User: I have a target and a starting binder, and I want to learn what makes a design better here. The target is a DUF659 domain-containing protein from Glomeromycetes, possibly just one domain of it.
Target sequence: MYLPQIFENHLTQLKLMFESKPVAITMDETTDDCARSVVNTLFHFRTNTKLVSVDFLIQVNNSTIGSTLLTILTKYNIPFSLPRLFISDSAAYMKKCFHEVLKPVMPQLIHAPCCAHILNLIG
The binder is a 94-residue minibinder.
Starting binder sequence: MSKLEISKKKVIEMVEKVREELSVPNVEEHMFLVMDLMELVKGEDAQKINMVMVDLYLLGVYAVENGDYSEEIMSDLEEMFNELIELVENAEEN

Folding the sequences together gives this model.
């Protein structure tokens, strides 16, 4: 009973934080020792950097990464006009995701390499 | 002049142009980011350049979208961002 209410308040706060603002999106994939793929998605604008989703994916490829991000954007009510930067490593599937999945629906989006994760800005 | 030195000079000129175009409100935040970016470009610190260029780019986009600056700055912002990416890549090659 209380967990859904706390989760709902957190979600509402995140939606308000990024409402009507340009946003940089970082997606970082890691594989744990149990061979599970974990995808961390962060939103960033000015002083606000927030981990908005942690997704466990059975397969990590351009399609699953792309659909994951689009689902997250829809969940947080982020219009596809607001993302300006997609930040990831230079893996082939990330570049393919950007060109084949994200750019067609977010023409203003720019893919930026990340030599340091945006997490270094949390502090 | 080497490729890296040409790239540095070009980035510095672009950052100063963007700074002048964004100089009106919230000057302190822009000045802090520009000063940090200039020092990082001189030191070729690719990791920290990446961190600062994202903030400067998004702040510029936000200011334009709020009507604080003219839409004409958008091409300069994008060009600056692309030159910063190139500089980071050139710095990482060694």
């Amino acid at each position: 009973m209380y967990l859904p209410q706390i989760f709902e308040n957190h979600l509402t706060q995140l939606k308000l934080m990024f409402e009507s603002k340009p946003v940089a999106i970082t997606m970082d994939e890691t594989t744990d020792d149990c061979a599970r793929s974990v995808v961390n998605t962060l939103f960033h604008f000015r002083t606000n950097t927030k981990l908005v989703s942690v997704d466990f994916l059975i397969q990590v490829n351009n399609s699953t990464i792309g659909s994951t991000l689009l689902t997250i954007l829809t969940k947080y009510n982020i219009p596809f006009s607001l993302p300006r930067l997609f930040i990831s490593d230079s893996a082939a599937y990330m570049k393919k995701c950007f060109h084949e999945v994200l750019k067609p629906v977010m023409p203003q989006l720019i893919h930026a390499p990340c030599c340091a994760h945006i997490l270094n800005l949390i502090g | 002049m080497s490729k890296l030195e040409i790239s540095k000079k070009k980035v510095i000129e672009m950052v100063e142009k963007v700074r002048e175009e964004l100089s009106v409100p919230n000057v302190e935040e822009h000045m802090f980011l520009v000063m940090d970016l200039m020092e990082l470009v001189k030191g070729e610190d690719a990791q920290k350049i990446n961190m600062v260029m994202v903030d400067l780019y998004l702040l510029g986009v936000y200011a334009v979208e709020n009507g604080d600056y003219s839409e004409e700055i958008m091409s300069d912002l994008e060009e600056m961002f692309n030159e910063l990416i190139e500089l980071v890549e050139n710095a990482e090659e060694n």
Where does the binder sit, and how far can I trust what you say about it?

Advisor: The structures and the changes in binding alike are a computer model's predictions; none of it has been observed in an experiment. In the model, binder helices 2, 3 and 4 cover a patch of target strands with a greasy middle (V23, F45, L85, I87, I110, A112). Around it lie basic residues (K21, R46, R84, K103) and a helix carrying H117, I118 and L121. Binder helix 3 does most of the work: L58 sits among P22, V23, A24, H44, F45, R84 and L85, V54 touches L85 and I87, and D55 hydrogen-bonds to H44. E29 and E65 form salt bridges with the target's R46 and R84.

User: Start with a double mutant, N26M on helix 2 plus L59I on helix 3. What's the effect on binding to the target?

Advisor: Neutral, by prediction, so the starting design remains the best design so far. N26 has no steady contact with the target, and neither does M26. L59 rests against the target's R46, and I59 loses that contact, while nearby L58 lets go of H44. Perhaps the R46 contact contributes little, though with two swaps together one could mask the other.

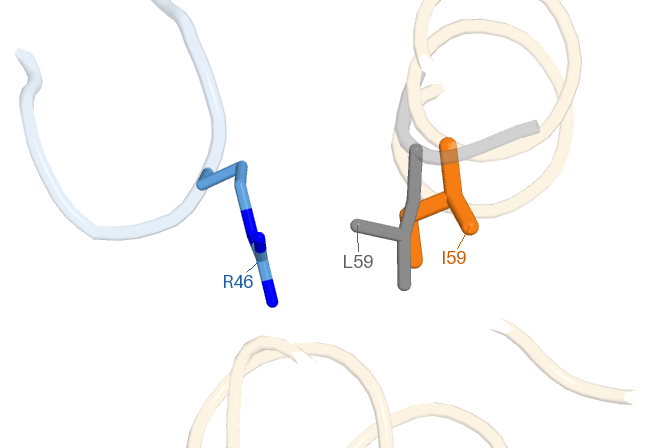
Close-up of L59I near the target's R46, with the old side chain in gray, the new one in orange and the target's residue in blue. Only one of the repeated predictions is pictured each time, with dashes for its possible hydrogen bonds; the text follows the consensus of the predictions, so the two can differ.

User: Next is M74A, on helix 4. What happens to binding of the target when the binder carries it?

Advisor: Binding probably deteriorates, so M74 stays. In the best design so far, M74 only grazes the target's R84. With A74 the model finds no bound arrangement it trusts, so there are no new contacts to compare. Alanine is much smaller than methionine, but such a marginal contact doesn't really explain the loss.

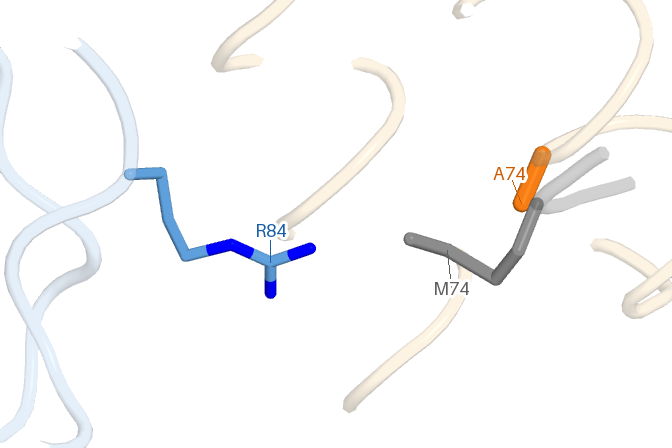
Close-up of M74A near the target's R84.

User: Tell me whether L58A, in the middle of helix 3, affects how the binder binds the target.

Advisor: It seems to: binding is predicted to weaken, and L58 is kept. L58 touches P22, V23, A24, H44, F45, R84 and L85, more of the target than any other binder residue. A58 leaves the model without a dependable pose. A likely reason is that alanine is too small to fill the greasy space leucine occupies.

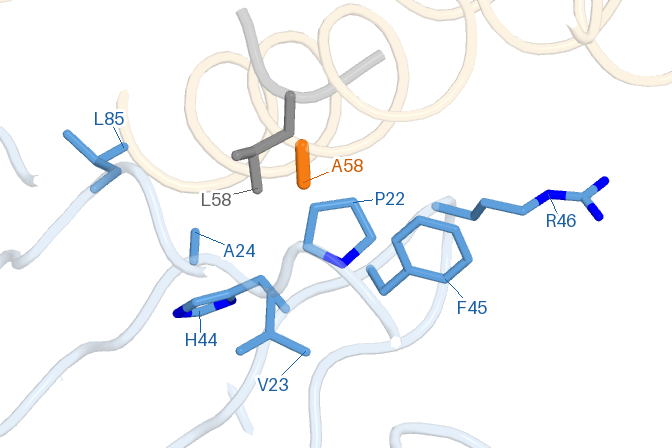
Close-up of L58A with the target's P22, V23, A24, H44, F45, R46 and L85.

User: One turn earlier on the same helix is V54N. What's its effect on binding?

Advisor: Negative, the model expects, and V54 stays. V54 lies against the target's L85 and I87, both greasy. For N54 the model again settles on no reliable pose. Asparagine is about valine's size but polar, so the probable problem is a polar group placed against an oily surface.

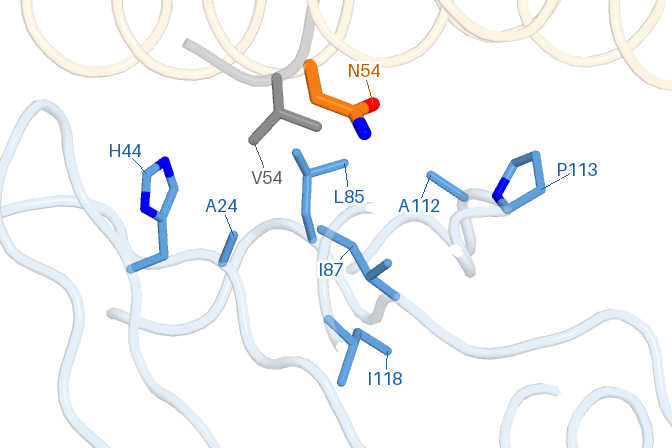
Close-up of V54N with the target's A24, H44, L85, I87, A112, P113 and I118.

User: Further along helix 3, what happens to binding when the binder carries Y62E?

Advisor: Binding probably improves, and by a wide margin, so Y62E is carried forward in the new best design so far. Y62 touches the target's P22 and F45. E62 keeps both contacts and adds a salt bridge with K21, a natural match of negative with positive charge. The pose also shifts: M31 now reaches L85 and I110, and F32 reaches I110, while E29 loses its salt bridge with R46 and L58 loses A24 and H44. The new charge pair is a plausible cause, but the shift may share the credit.

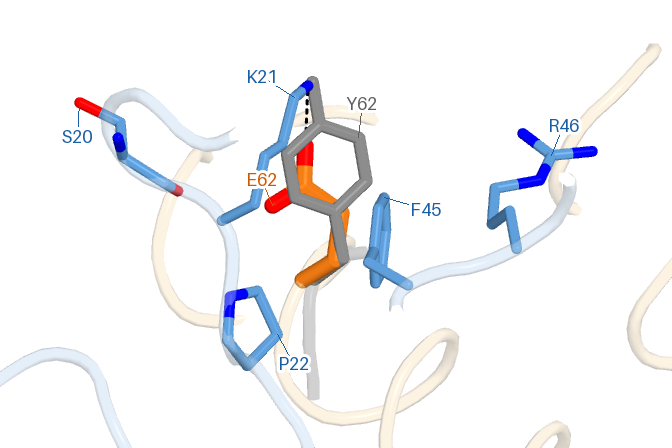
Close-up of Y62E with the target's S20, K21, P22, F45 and R46.

User: With Y62E in place, consider M35S on helix 2 together with M51F on helix 3. Does this double mutant affect how the binder binds the target?

Advisor: It seems to: binding is predicted to weaken severely, so neither swap is kept. M35 lies on the target's A112 and P113, and S35 keeps only P113. M51 touches C115 and H117, whereas F51 turns up against I118. The pose moves, and M31 and F32 both lose I110. Serine offers little greasy surface, which may be part of the trouble, but the pair can't be untangled.

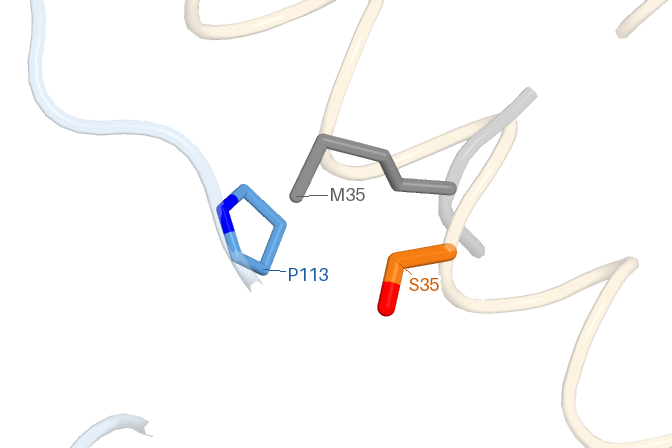
Close-up of M35S near the target's P113, with the old binder laid onto the new pose.

User: Now N50F, near the middle of helix 3. Its effect on binding?

Advisor: Positive, according to the model, and N50F joins Y62E in the best design so far. N50's side chain hydrogen-bonds to the backbone of the target's P113 and C114, and it touches C115. F50 gives up those hydrogen bonds and lies instead on I87, A112, C114 and I118. The greasy contact of a large aromatic ring presumably outweighs the lost hydrogen bonds.

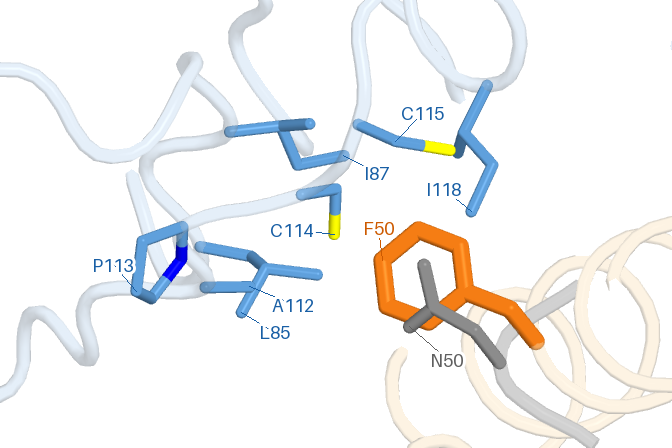
Close-up of N50F with the target's L85, I87, A112, P113, C114, C115 and I118.

User: Then try F50A with Y57W, two helix 3 swaps in one mutant. What happens to binding of the target?

Advisor: Binding probably deteriorates badly, and both swaps are dropped. F50 covers I87, A112, C114 and I118, and Y57 touches R84. With A50 and W57 the model offers no pose worth reading. Losing the phenyl ring's greasy surface is a likely contributor, but W57 changes at the same time, so its share is unknown.

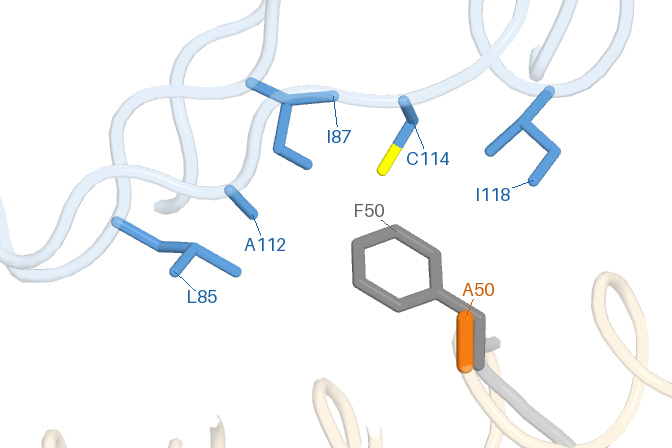
Close-up of F50A with the target's L85, I87, A112, C114 and I118, the variant laid onto the earlier design's pose.

User: Tell me whether V24Y, on helix 2, affects how the binder binds the target.

Advisor: It seems to: binding is predicted to weaken, so V24 stays. V24 makes only slight contact with the target's R84, and Y24 makes no steady contact at all. Elsewhere M31 and F32 lose I110, while M35 gains P113 and C114 and Y57 gains L85. A bulkier side chain may disturb how helix 2 sits, but the contacts don't settle the matter.

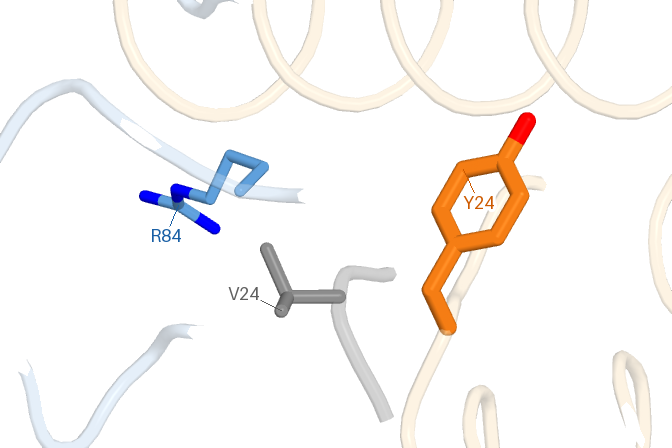
Close-up of V24Y near the target's R84.

User: Back on helix 3, what's the effect of Q47L on binding?

Advisor: Negative, the prediction says, and Q47 is retained. Q47 touches the target's I118, while L47 touches L121 and I122. That looks like a greasy gain, yet F50 moves off A112 and I118 onto I122, and V54 loses L85. The new leucine contacts probably don't repay what its neighbors give up.

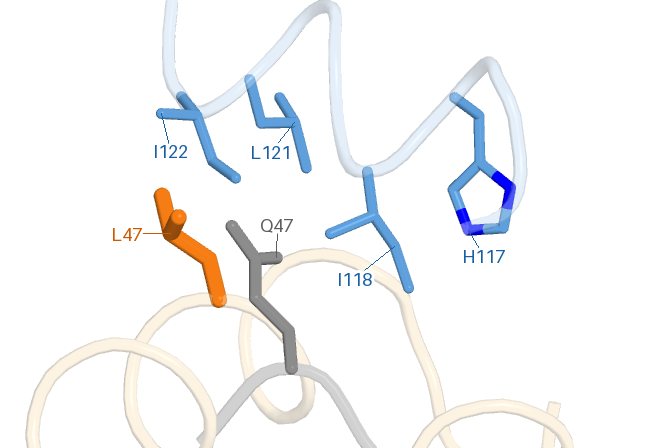
Close-up of Q47L with the target's H117, I118, L121 and I122.

User: Position 59 again, this time as L59M. What happens to binding when the binder carries it?

Advisor: Binding probably deteriorates, so L59 stays. Both L59 and M59 rest on the target's R46, so that contact can't account for the drop. The differences lie nearby: Q47 loses I118, F50 loses A112 and L58 loses F45, though L58 regains A24. Those losses may matter, but why this swap would cause them isn't clear.

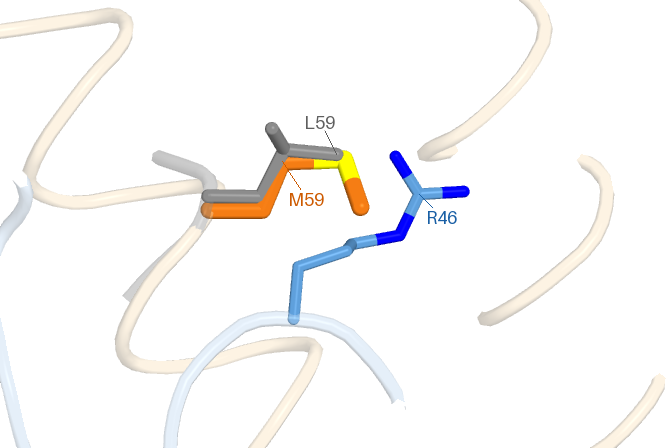
Close-up of L59M near the target's R46.

User: Does the double mutant M51T plus L59S affect how the binder binds the target?

Advisor: It seems to: a large loss of binding is predicted, and neither swap is kept. M51 now touches the target's L121, and T51 has no steady contact. L59 rests on R46, which S59 scarcely reaches. Q47 also loses I118, F50 loses A112 and M31 loses I110. Both replacements are smaller and more polar, which probably costs greasy contact, but their shares can't be separated.

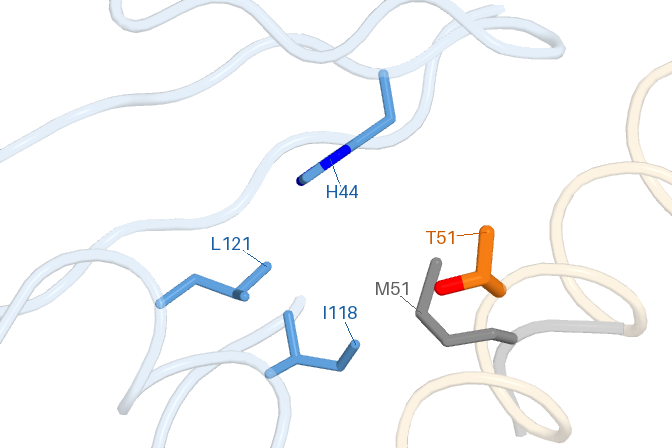
Close-up of M51T with the target's H44, I118 and L121.

User: Now G43E, near the start of helix 3, with I85E on helix 4. The effect on binding?

Advisor: Positive, as modelled, and both swaps are carried forward into the best design so far. G43 has no steady contact, while E43 lies against the target's C115 and H117. Position 85 touches nothing steadily before or after. Q47 also gains H117, L58 regains A24, and Y57's side chain hydrogen-bonds to the backbone of R84. The new contacts at E43 may help, but I85E can't be ruled out as a contributor.

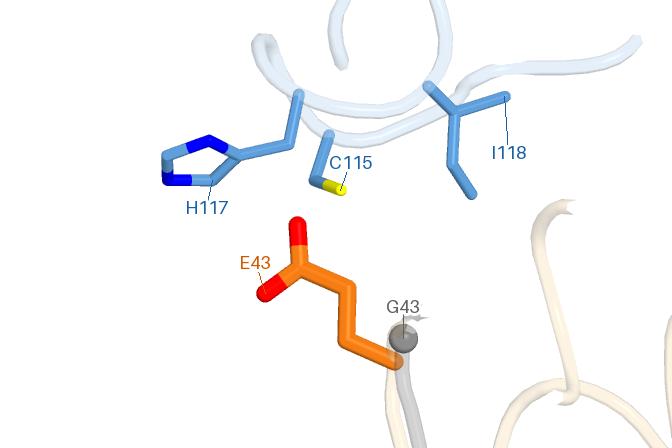
Close-up of G43E with the target's C115, H117 and I118.

User: On that background, what happens to binding of the target when the binder carries F50E?

Advisor: Binding probably deteriorates, so F50 stays. F50 covers I87, A112, C114 and I118. E50 touches C114 and C115, and its side chain hydrogen-bonds to the backbone of C115. The pose shifts, with F32 losing I110 and M35 losing A112. A charged side chain suits this greasy patch poorly, and one hydrogen bond apparently doesn't make up for that.

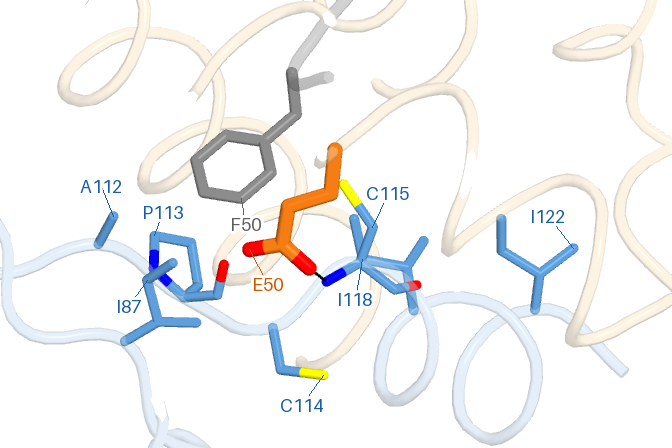
Close-up of F50E with the target's I87, A112, P113, C114, C115, I118 and I122.

User: Tell me whether F32W on helix 2, paired with L58V on helix 3, affects how the binder binds the target.

Advisor: It seems to: binding is predicted to weaken greatly, and both swaps are left out. F32 lies on the target's I110, but W32 ends up on P113. L58 touches P22, V23, A24, H44 and F45, whereas V58 keeps only P22 and adds R84. The pose shifts as well. Valine's smaller side chain may cover less of the pocket, though W32 could be equally to blame.

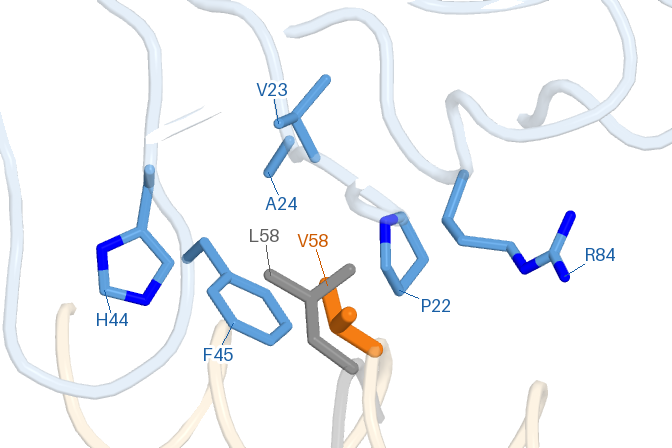
Close-up of L58V with the target's P22, V23, A24, H44, F45 and R84.

User: Another pair on helix 3 is D55Y with L58M. What's the effect on binding?

Advisor: Negative, and strongly so in the prediction, so D55 and L58 remain. D55 hydrogen-bonds to the target's H44, and L58 fills its usual greasy site. With Y55 and M58 the model has no pose it can stand behind. Replacing a small acid with a bulky aromatic probably sacrifices the H44 bond, but the effect of M58 is not isolated.

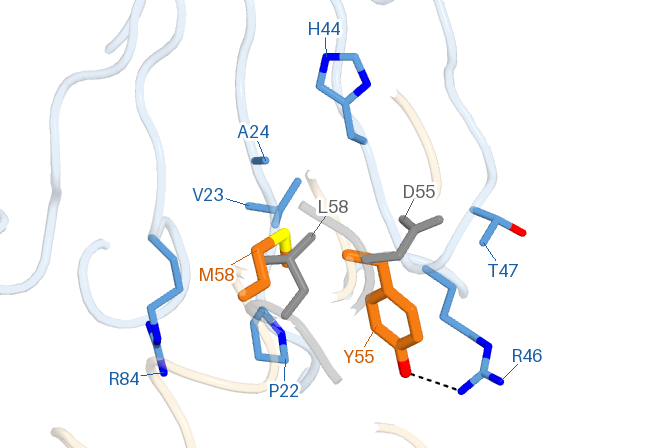
Close-up of L58M and D55Y with the target's P22, V23, A24, H44, R46, T47 and R84.

User: What happens to binding when the binder carries E28R on helix 2 and K48A on helix 3?

Advisor: Binding probably improves, and both swaps enter the best design so far. E28 touches the target's I110. R28 keeps that contact, and its side chain hydrogen-bonds to the backbone of Q108, though it also sits near K103, a like charge. K48 and A48 both lack steady contact. The added hydrogen bond may outweigh the repulsion, but K48A could also contribute.

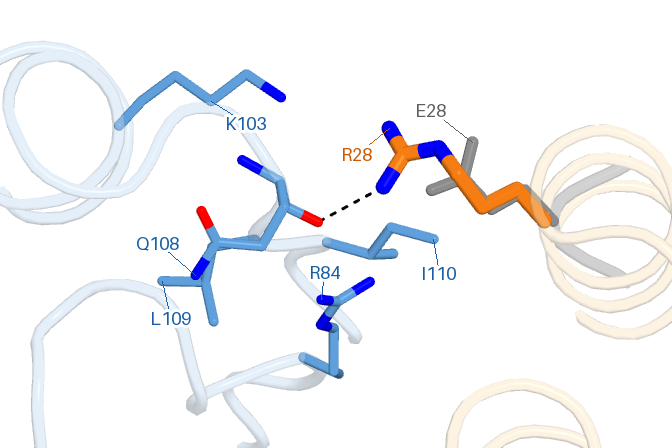
Close-up of E28R with the target's R84, K103, Q108, L109 and I110.

User: And F50T: does it affect how the binder binds the target?

Advisor: It seems to: binding is predicted to weaken sharply, and F50 stays. F50 now covers L85, I87, A112, C114 and I118, while T50 touches only C115. Y57 also loses both its hydrogen bond and its packing at R84. Threonine is probably too small and too polar to replace the phenyl ring on this greasy surface.

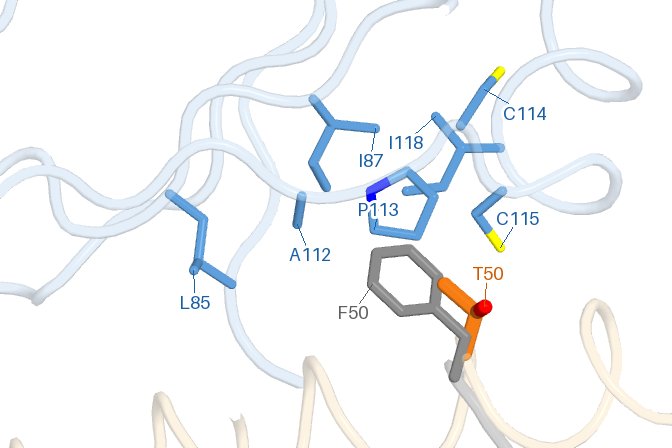
Close-up of F50T with the target's L85, I87, A112, P113, C114, C115 and I118.

User: Which design comes out best, then?

Advisor: The one carrying Y62E, N50F, G43E, I85E, E28R and K48A. It is predicted to bind far better than the start, and the model is confident of its interface.
Final binder sequence: MSKLEISKKKVIEMVEKVREELSVPNVREHMFLVMDLMELVKEEDAQAIFMVMVDLYLLGVEAVENGDYSEEIMSDLEEMFNELEELVENAEEN

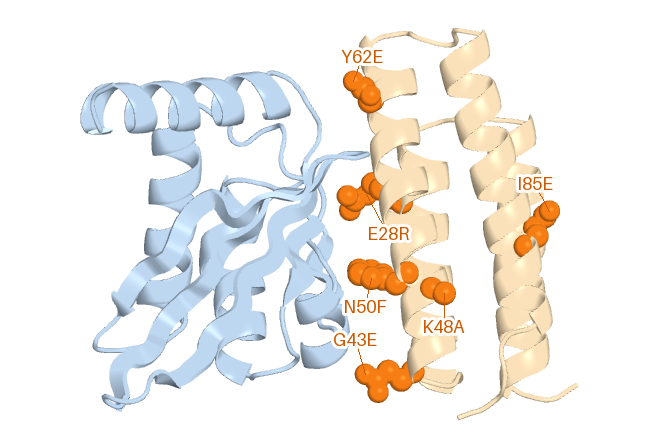
The whole final complex, with the target in pale blue, the binder in pale orange and the side chains that differ from the start as orange spheres.

User: So what does this target want from a binder?

Advisor: The predictions favor a greasy center on helix 3 with well-matched charges around it. Position 50 is the clearest lesson: it wants a large aromatic over I87, A112, C114 and I118. Phenylalanine beats asparagine, and glutamate and threonine each lose alone, as does alanine alongside Y57W.

Position 58 favors leucine. Alanine fails by itself, while valine and methionine fail only in pairs, so the case against those two is weaker. Position 54 should stay greasy, since asparagine loses against L85 and I87.

At the edge, an acid at 62 suits K21 while still touching P22 and F45. D55, bonded to H44, looks worth keeping, though it is tested only in a pair. E65 with R84 and D76 with R46 are salt bridges in the final model that no swap tests. E43 and R28 look helpful, but each arrives with a partner.

Avoid small or polar side chains in the greasy center. Don't assume more grease always helps, either: Q47L loses. Position 59 is best left as leucine, since methionine loses although it keeps the R46 contact. Finally, leave V24 and M74 alone: they barely touch the target, yet changing either is predicted to hurt, for reasons the contacts don't show.